The target is a thioesterase domain-containing protein from Micrococcales.

Target sequence: MLRTDQSGPRLGIRVDSAGEGRATARMTVADDMTNGLHLAQGGFVFALADQAFACAANSVAERTATAEASISYLSPARAGDELVAEAEVYLLDERRVVVDVIVRAGTRIVAVFRGSGRPMRVTAGDA

Starting minibinder: GSARFRLSAPPEYDPENGILTLNFRFEYDDEDDPDPDAPSLEEILAVFDSPENEFFEALAALQ

Modelled complex:
């Protein structure tokens, strides 16, 4: 039960911060996340970006149902890289939240992600 | 309610620049009570590893 509610801990994802429509999460690429060329498989990079998206969205809306997600893979990640996902809410209104996420290994951009969702219940007190 | 996580368009691969773009849509079996944990890690990995998905070979070329 707890592990199905928190996919991030299974991958070693650590959330550094979340609040005010922003979130930072990180993950070290483990050997079992890579292919035979020591490059991270895309699903793990997606999972990190998705976690950061969820944290940022939830900081401004109590419940958000994900509607759409887009990811562009710009550069491979390698075993031993520390990936940092930085999420920021781009748009929030009564009908939607849109969040941009950039995933980096050091200064190199590994992926960019945009997620959108519908707020199911607005947090009391005008978040 | 459970969710389905699937491609909403064919993968977009720019081989000149080495950029792969994937677009996904989420569908809920109960739109009034969507699963707050979707997609799960298992669901994500199954989509990316599925041999039936159009992006499988393009993603493999980037890895």
């Amino acid at each position: 039960m707890l592990r199905t509610d928190q996919s991030g801990p299974r991958l070693g994802i650590r959330v550094d911060s979340a609040g005010e429509g922003r979130a930072t999460a990180r993950m070290t690429v483990a050997d079992d996340m890579t292919n035979g060329l020591h490059l991270a498989q895309g699903g793990f990079v997606f999972a990190l970006a998705d976690q950061a998206f969820a944290c940022a969205a939830n900081s401004v809306a109590e419940r958000t149902a994900t509607a759409e997600a887009s990811i562009s893979y710009l550069s491979p990640a390698r075993a031993g890289d520390e990936l940092v996902a930085e999420a920021e809410v781009y748009l929030l209104d009564e009908r939607r939240v849109v969040v941009d996420v950039i995933v980096r290994a050091g200064t190199r951009i590994v992926a960019v992600f945009r997620g959108s969702g519908r707020p199911m219940r607005v947090t009391a007190g005008d978040a | 309610g459970s969710a389905r996580f699937r491609l909403s368009a064919p993968p977009e691969y720019d081989p000149e620049n080495g950029i792969l773009t994937l677009n996904f849509r989420f569908e809920y079996d109960d739109e009034d009570d969507p699963d707050p944990d979707a997609p799960s890690l298992e669901e994500i990995l199954a989509v990316f590893d599925s041999p039936e998905n159009e992006f499988f070979e393009a993603l493999a070329a980037l890895q």

Every structure and every effect on binding described here came from computation, not from experiment.

Trial 1 swapped L to Q at position 20 and D to T at position 32 of the binder. Strand residue L20 had rested on the target's Y73 and shared a backbone hydrogen bond with it, while loop residue D32 had no steady contact. Together the swaps made for a worse predicted binder. Q20 kept the bond but lost the packing, T32 stayed free, and the pose shifted. A polar amide was probably a poor partner for the tyrosine ring.

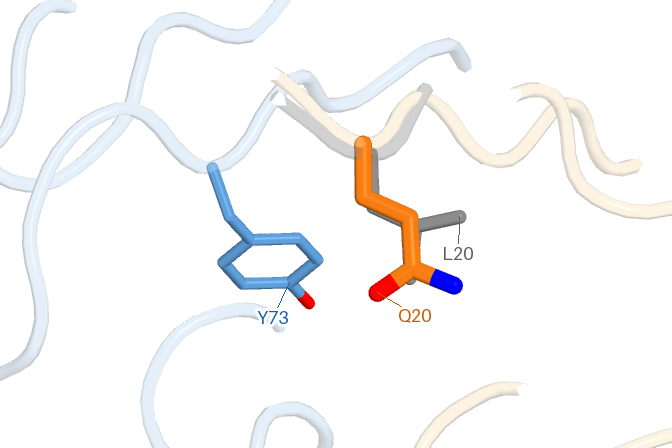
L to Q at position 20 beside target Y73, with the old side chain gray, the new one orange and target residues blue. Only one of the repeated predictions is pictured each time, with dashes for its possible hydrogen bonds; the description keeps to bonds found in a majority of the models.

Trial 2 swapped F to M at position 24 and I to A at position 44. Strand residue F24 had packed against target F46, and helix residue I44 against target G43, F46 and A47. The result was predicted to be inferior to the best design so far, still the starting one. M24 reached target F46, A69 and S70, but A44 lost steady contact and the binder shifted. Alanine may have been too short to cover this hydrophobic patch.

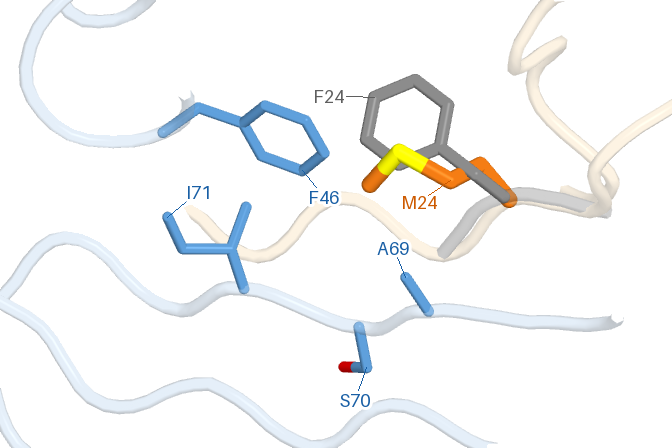
F to M at position 24, with target F46, A69, S70 and I71.

Trial 3 swapped L to K at position 22 and F to W at position 24. These strand residues had leaned on target Y73 and F46, respectively. The computed effect on binding was strongly unfavorable. Both kept their backbone hydrogen bonds, and W24 touched target F46 and A69, but K22 left Y73 and the pose moved. A charge and a larger ring may have disrupted the closely packed nonpolar surface.

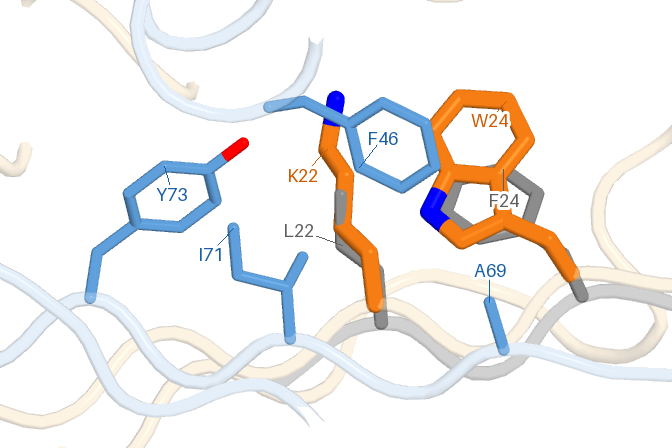
L to K at position 22 and F to W at position 24, with target F46, A69, I71 and Y73.

Trial 4 swapped D to E at position 49 and L to Q at position 59, both in the helix. D49 had grazed target Q41, and L59 had packed on target Y73. With these swaps, the best design so far was about matched in predicted binding. E49 still grazed Q41, while Q59 only brushed Y73, suggesting that this leucine's packing contributed little.

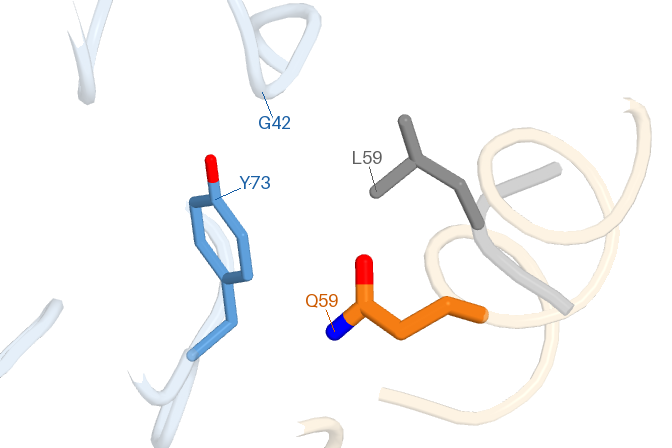
L to Q at position 59, with target G42 and Y73.

Trial 5 swapped L to I at position 22, F to M at position 26, F to Y at position 48 and L to M at position 62. L22 and L62 had touched target Y73, F26 had lain along target T66 to E68, and F48 had covered target G42, G43 and F46. The set made for a far worse predicted binder. No reliable pose emerged, so contacts could not explain the loss or single out a swap.

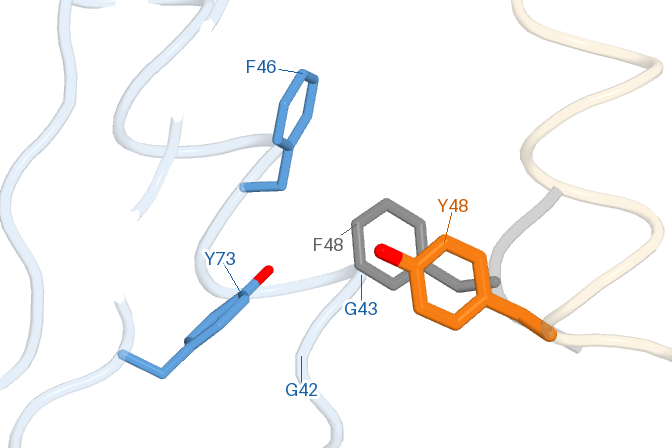
F to Y at position 48, with the variant overlaid on the earlier design's pose beside target G42, G43, F46 and Y73.

Trial 6 swapped D to S at position 37 and L to T at position 41. Loop residue D37 had skimmed target T4 and D5, and helix residue L41 had packed on target L11. Predicted binding was on par with the best design so far. S37 stayed peripheral, while T41 touched target S7 and L11 and gained a backbone hydrogen bond with target D5. Those additions may have offset its smaller nonpolar surface.

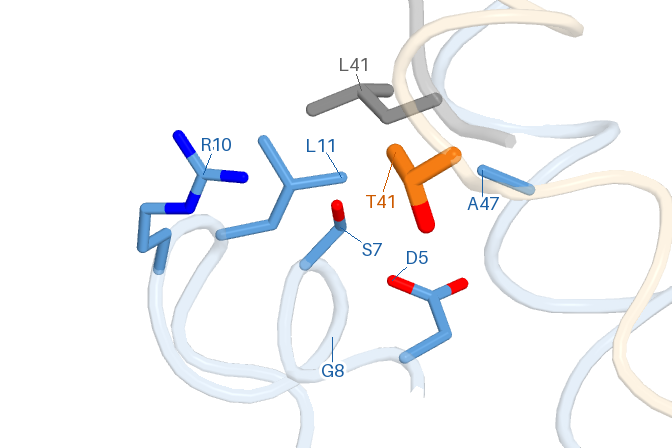
L to T at position 41, with target D5, S7 and L11 among the residues drawn.

Trial 7 swapped F to L at position 24, E to P at position 31, D to E at position 37 and L to A at position 62. On the target, F24 had touched F46, E31 had formed a salt bridge with R118, D37 had grazed T4 and D5, and L62 had touched Y73. The computed effect was about neutral. L24 retained F46 and E37 brushed target R3, while P31 and A62 had no steady partners. Leucine apparently sufficed at 24, and the salt bridge seemed dispensable.

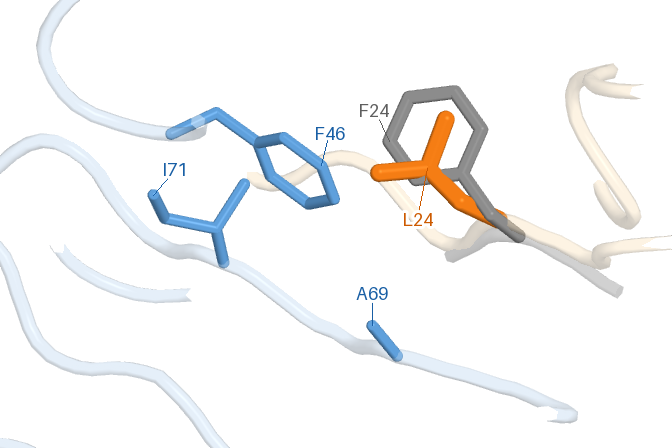
F to L at position 24, with target F46, A69 and I71.

Trial 8 swapped F to I at position 48 and E to Q at position 52, both in the helix. F48 had covered target G42, G43 and F46, whereas E52 had no steady contact. The variant was predicted to outperform the best design so far, and both swaps were carried forward. I48 packed on G42 and F46, and Q52 met target Q41 and hydrogen-bonded to the backbone of G42. The pose shifted, bringing binder F56 onto target L39. The smaller isoleucine may have let the helix settle, and glutamine, unlike glutamate, can donate a hydrogen bond, but neither was tested alone.

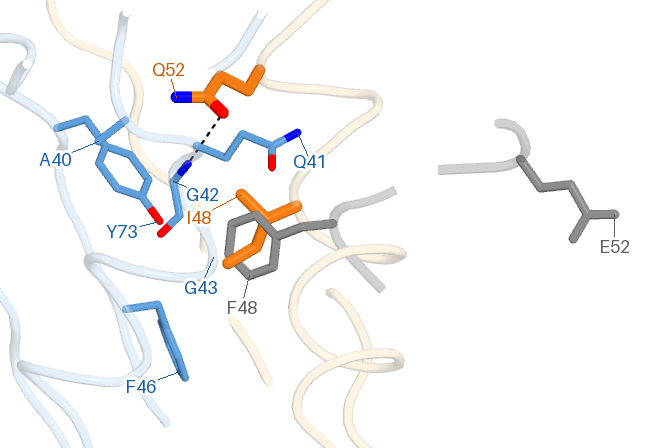
F to I at position 48 and E to Q at position 52, with target Q41, G42, G43 and F46 among the residues drawn.

Trial 9 swapped F to M at position 5, D to Q at position 37, A to G at position 38 and L to I at position 41. In the new pose, strand residue F5 had touched target F46, D37 had been free, A38 had grazed target R3 and D5, and L41 had packed on target S7, L11 and F44. The swaps made for a better predicted binder, and all four were kept. M5 and I41 retained the same partners, Q37 skimmed target T4 and Q6, and G38 had no steady contact. Elsewhere, binder T21, F26 and P36 gained packing on target S72, A69 and M120, respectively. A subtly better fit was plausible, though no single swap could be credited.

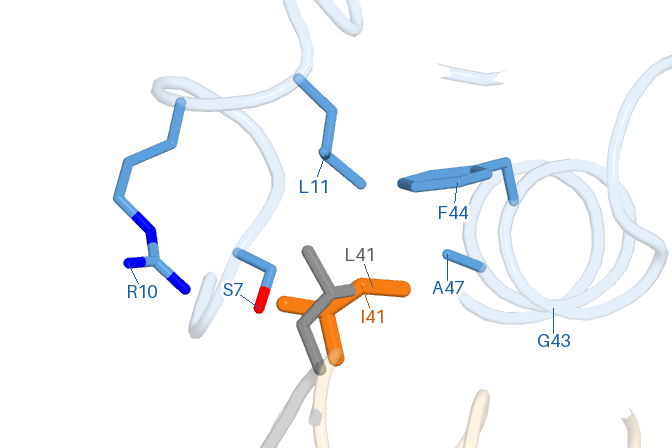
L to I at position 41, with target S7, L11 and F44 among the residues drawn.

Trial 10 swapped L to A at position 20, F to Y at position 24, I to V at position 41 and I to T at position 44. On the target, L20 had touched Y73; F24, F46 and A69; I41, S7, L11 and F44; and I44, G43 and F46. Predicted binding was far inferior to that of the best design so far. A20 and Y24 kept only their backbone bonds, V41 only S7, and T44 only F46. Thinning the nonpolar packing in several places probably caused the drop.

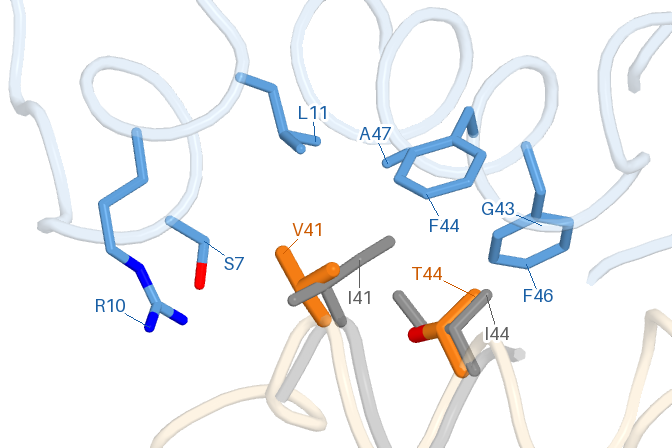
I to V at position 41 and I to T at position 44, with target S7, L11, G43, F44 and F46 among the residues drawn.

Trial 11 swapped R to K at position 25, F to Y at position 26, E to Q at position 31 and D to E at position 35. On the target, R25 had grazed A67 and E68, F26 had spanned T66 to A69, E31 had brushed M120, and D35 had touched R3. The computed effect was roughly neutral. Y26 still covered T66 to E68, and the other three made slight contact or none. Preserving the aromatic ring was probably enough.

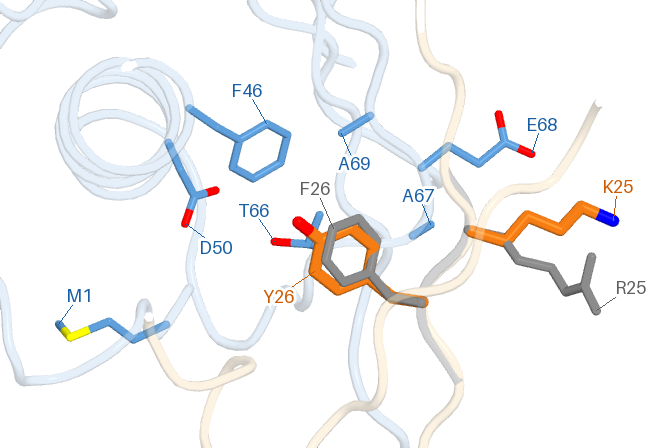
R to K at position 25 and F to Y at position 26, with target T66 to A69 among the residues drawn.

Trial 12 swapped S to R at position 2 and P to L at position 36, both in loops. S2 had been free, and P36 had rested on target M120. The variant about matched the best design so far in predicted binding. R2 found no steady partner and L36 took over the M120 contact, which apparently accepted either nonpolar residue.

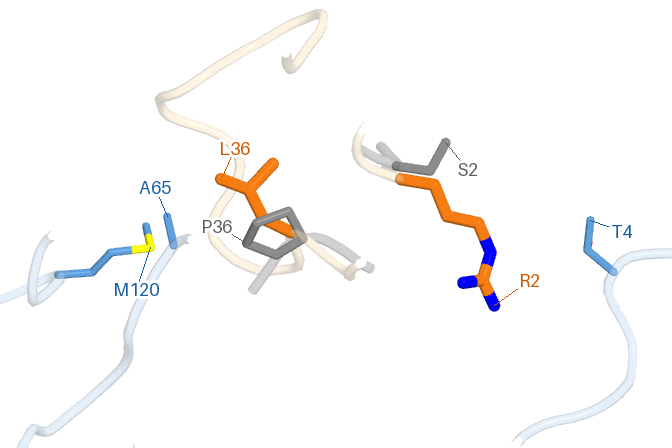
S to R at position 2 and P to L at position 36, with target T4, A65 and M120.

Trial 13 swapped E to P at position 16 and N to H at position 23. Loop residue E16 had no steady contact, while strand residue N23 had hydrogen-bonded to target S70. The pair left predicted binding essentially unchanged. P16 stayed free, and H23 packed against S70, perhaps making up for the lost bond.

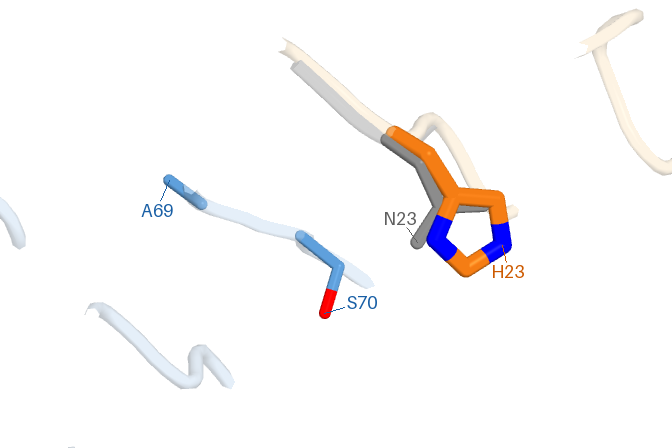
N to H at position 23, with target A69 and S70.

Trial 14 swapped F to Y at position 26 and I to F at position 48. F26 had spanned target T66 to A69, and I48 had touched target G42 and F46. The result was predicted to be inferior to the best design so far. Y26 gained a hydrogen bond to target D50 and F48 regained target G43, but binder T21, F24 and Y28 each lost some packing along the target's strand. Since Y26 had been tolerated in trial 11, the bulkier residue at 48 was the likelier cause.

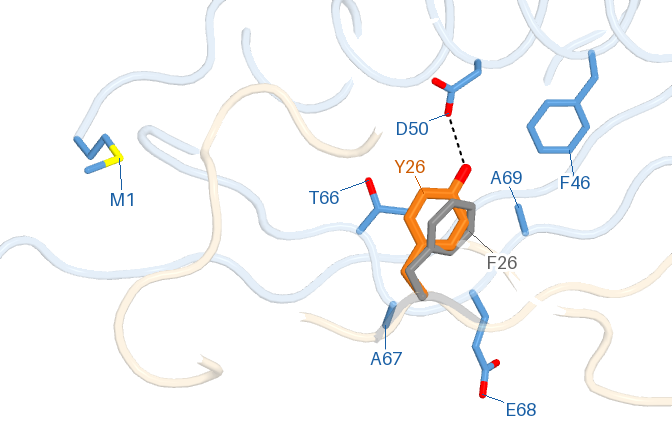
F to Y at position 26, with target D50 and T66 to A69 among the residues drawn.

Trial 15 swapped S to R at position 2 and N to H at position 23. S2 had been free, and N23 had bonded to target S70. The computed effect was about neutral. R2 reached target D5, and H23 both packed on and bonded to S70, while binder D49 lost its hydrogen bond to target Q41. These small gains and losses may have canceled.

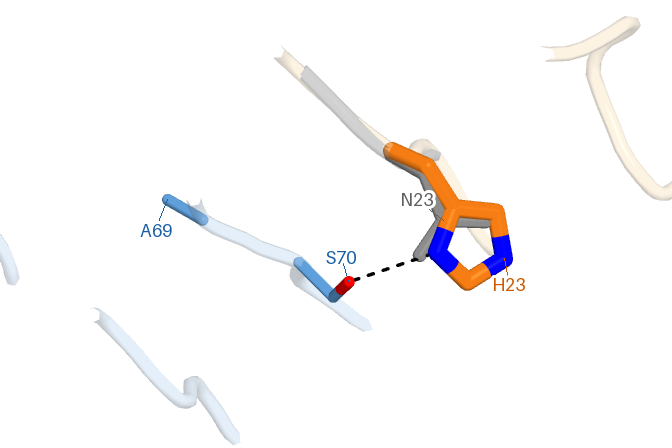
N to H at position 23, beside target A69 and S70.

Trial 16 swapped L to I at position 20, L to M at position 22, D to K at position 35 and L to A at position 45. On the target, L20 had packed on Y73, L22 had shared a backbone bond with I71, D35 had touched R3, and helix residue L45 had covered G43 and F44. The best design so far remained the better predicted binder. I20 and M22 both packed on Y73, but K35 and A45 lost steady contact. Uncovering F44, or putting a positive charge near R3, could have been responsible.

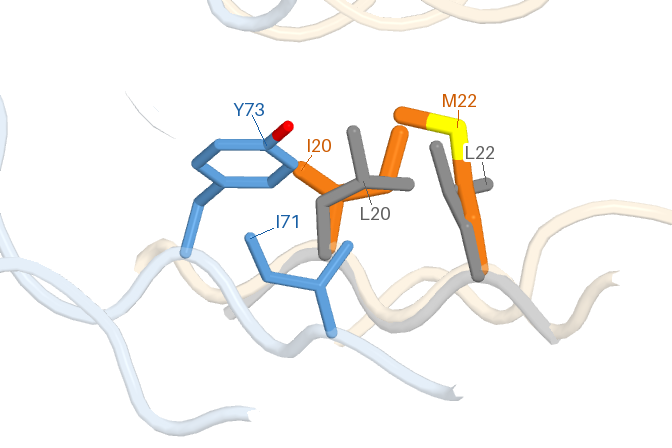
L to I at position 20 and L to M at position 22, with target I71 and Y73.

Trial 17 swapped I to A at position 19, T to R at position 21, N to E at position 23 and R to F at position 25, all along one strand. On the target, I19 had packed on L74, T21 and N23 had bonded to S72 and S70, and R25 had grazed A67 and E68. The swaps made for a worse predicted binder. R21 kept the hydrogen bond but not threonine's packing, and the other three only brushed the target. This face of the strand probably lost its close fit.

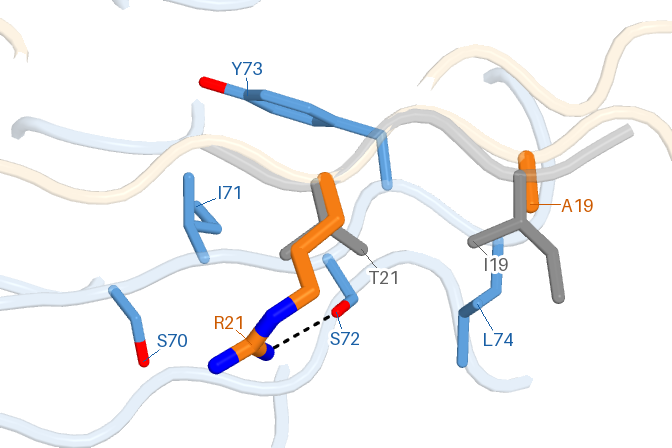
I to A at position 19 and T to R at position 21, with target S70 to L74.

Trial 18 swapped Q to N at position 37, S to T at position 40, I to Q at position 41 and L to I at position 45. On the target, Q37 had skimmed T4 and Q6, I41 had packed on S7, L11 and F44, and L45 had covered G43 and F44; S40 had been free. Predicted binding was far inferior to that of the best design so far. N37 and T40 made little or no contact, and I45 added target L11. Q41 of the binder left S7 and F44, packing on target L11 and A47 and bonding to target Q51. Its long polar side chain may have suited this site less well than compact threonine had.

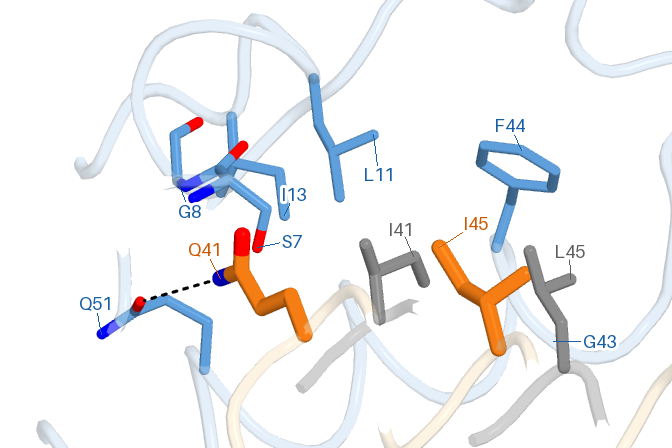
I to Q at position 41 and L to I at position 45, with target S7, L11, F44 and Q51 among the residues drawn.

Trial 19 swapped F to Y at position 26 and E to K at position 42. F26 had spanned target T66 to A69, and helix residue E42 had formed a salt bridge with target R10. The computed effect was about neutral. Y26 kept T66 and A67, while K42 lost steady contact, so this salt bridge also seemed expendable.

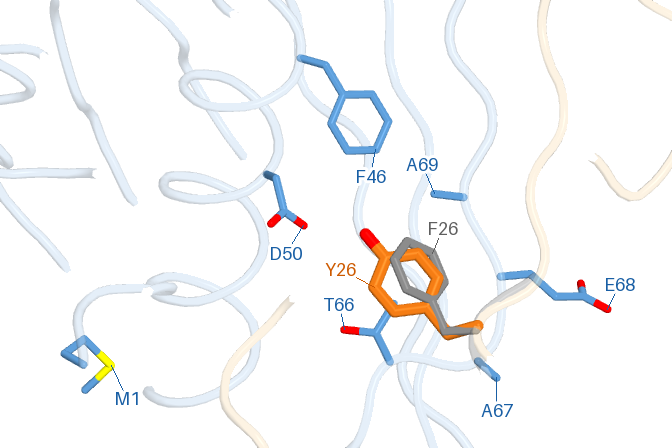
F to Y at position 26, beside target F46, D50 and T66 to A69 among others.

The overall best was the trial 9 design, carrying the six swaps from trials 8 and 9. It had a confidently modelled interface and was predicted to bind far better than the start.

Final sequence: GSARMRLSAPPEYDPENGILTLNFRFEYDDEDDPDPQGPSIEEILAVIDSPQNEFFEALAALQ

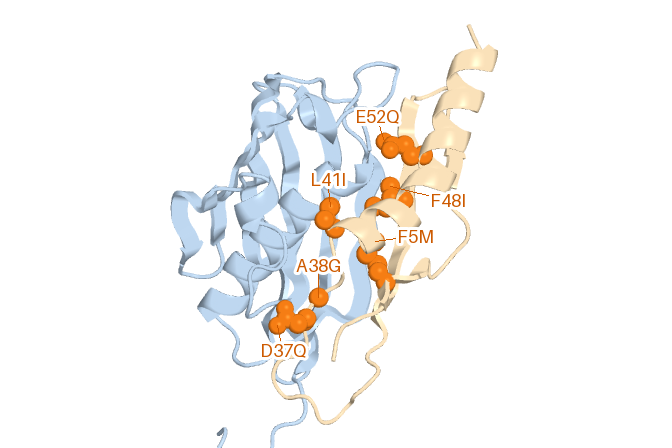
The final complex, with the target pale blue, the binder pale orange and the side chains that differ from the start as orange spheres.

The predictions favored a binder strand paired with the target's strand, with backbone hydrogen bonds from positions 20, 22, 24 and 26 to target Y73, I71, A69 and A67. They favored nonpolar side chains at 19, 20 and 22, phenylalanine or leucine at 24, an aromatic ring at 26, and threonine at 21 with asparagine or histidine at 23 facing the target's serines. In the helix, they favored aliphatic residues at 41, 44, 45 and 48 over target L11 and G42 to F46, with isoleucine at 48 accompanied by glutamine at 52. Methionine at 5 also sat on target F46.

The peripheral salt bridges appeared to matter little. The changes to avoid, all inferred from combined swaps, were shrinking 19, 20, 44 or 45, placing long polar or charged residues at 20, 22 or 41, and putting larger rings at 24 or an aromatic ring at 48.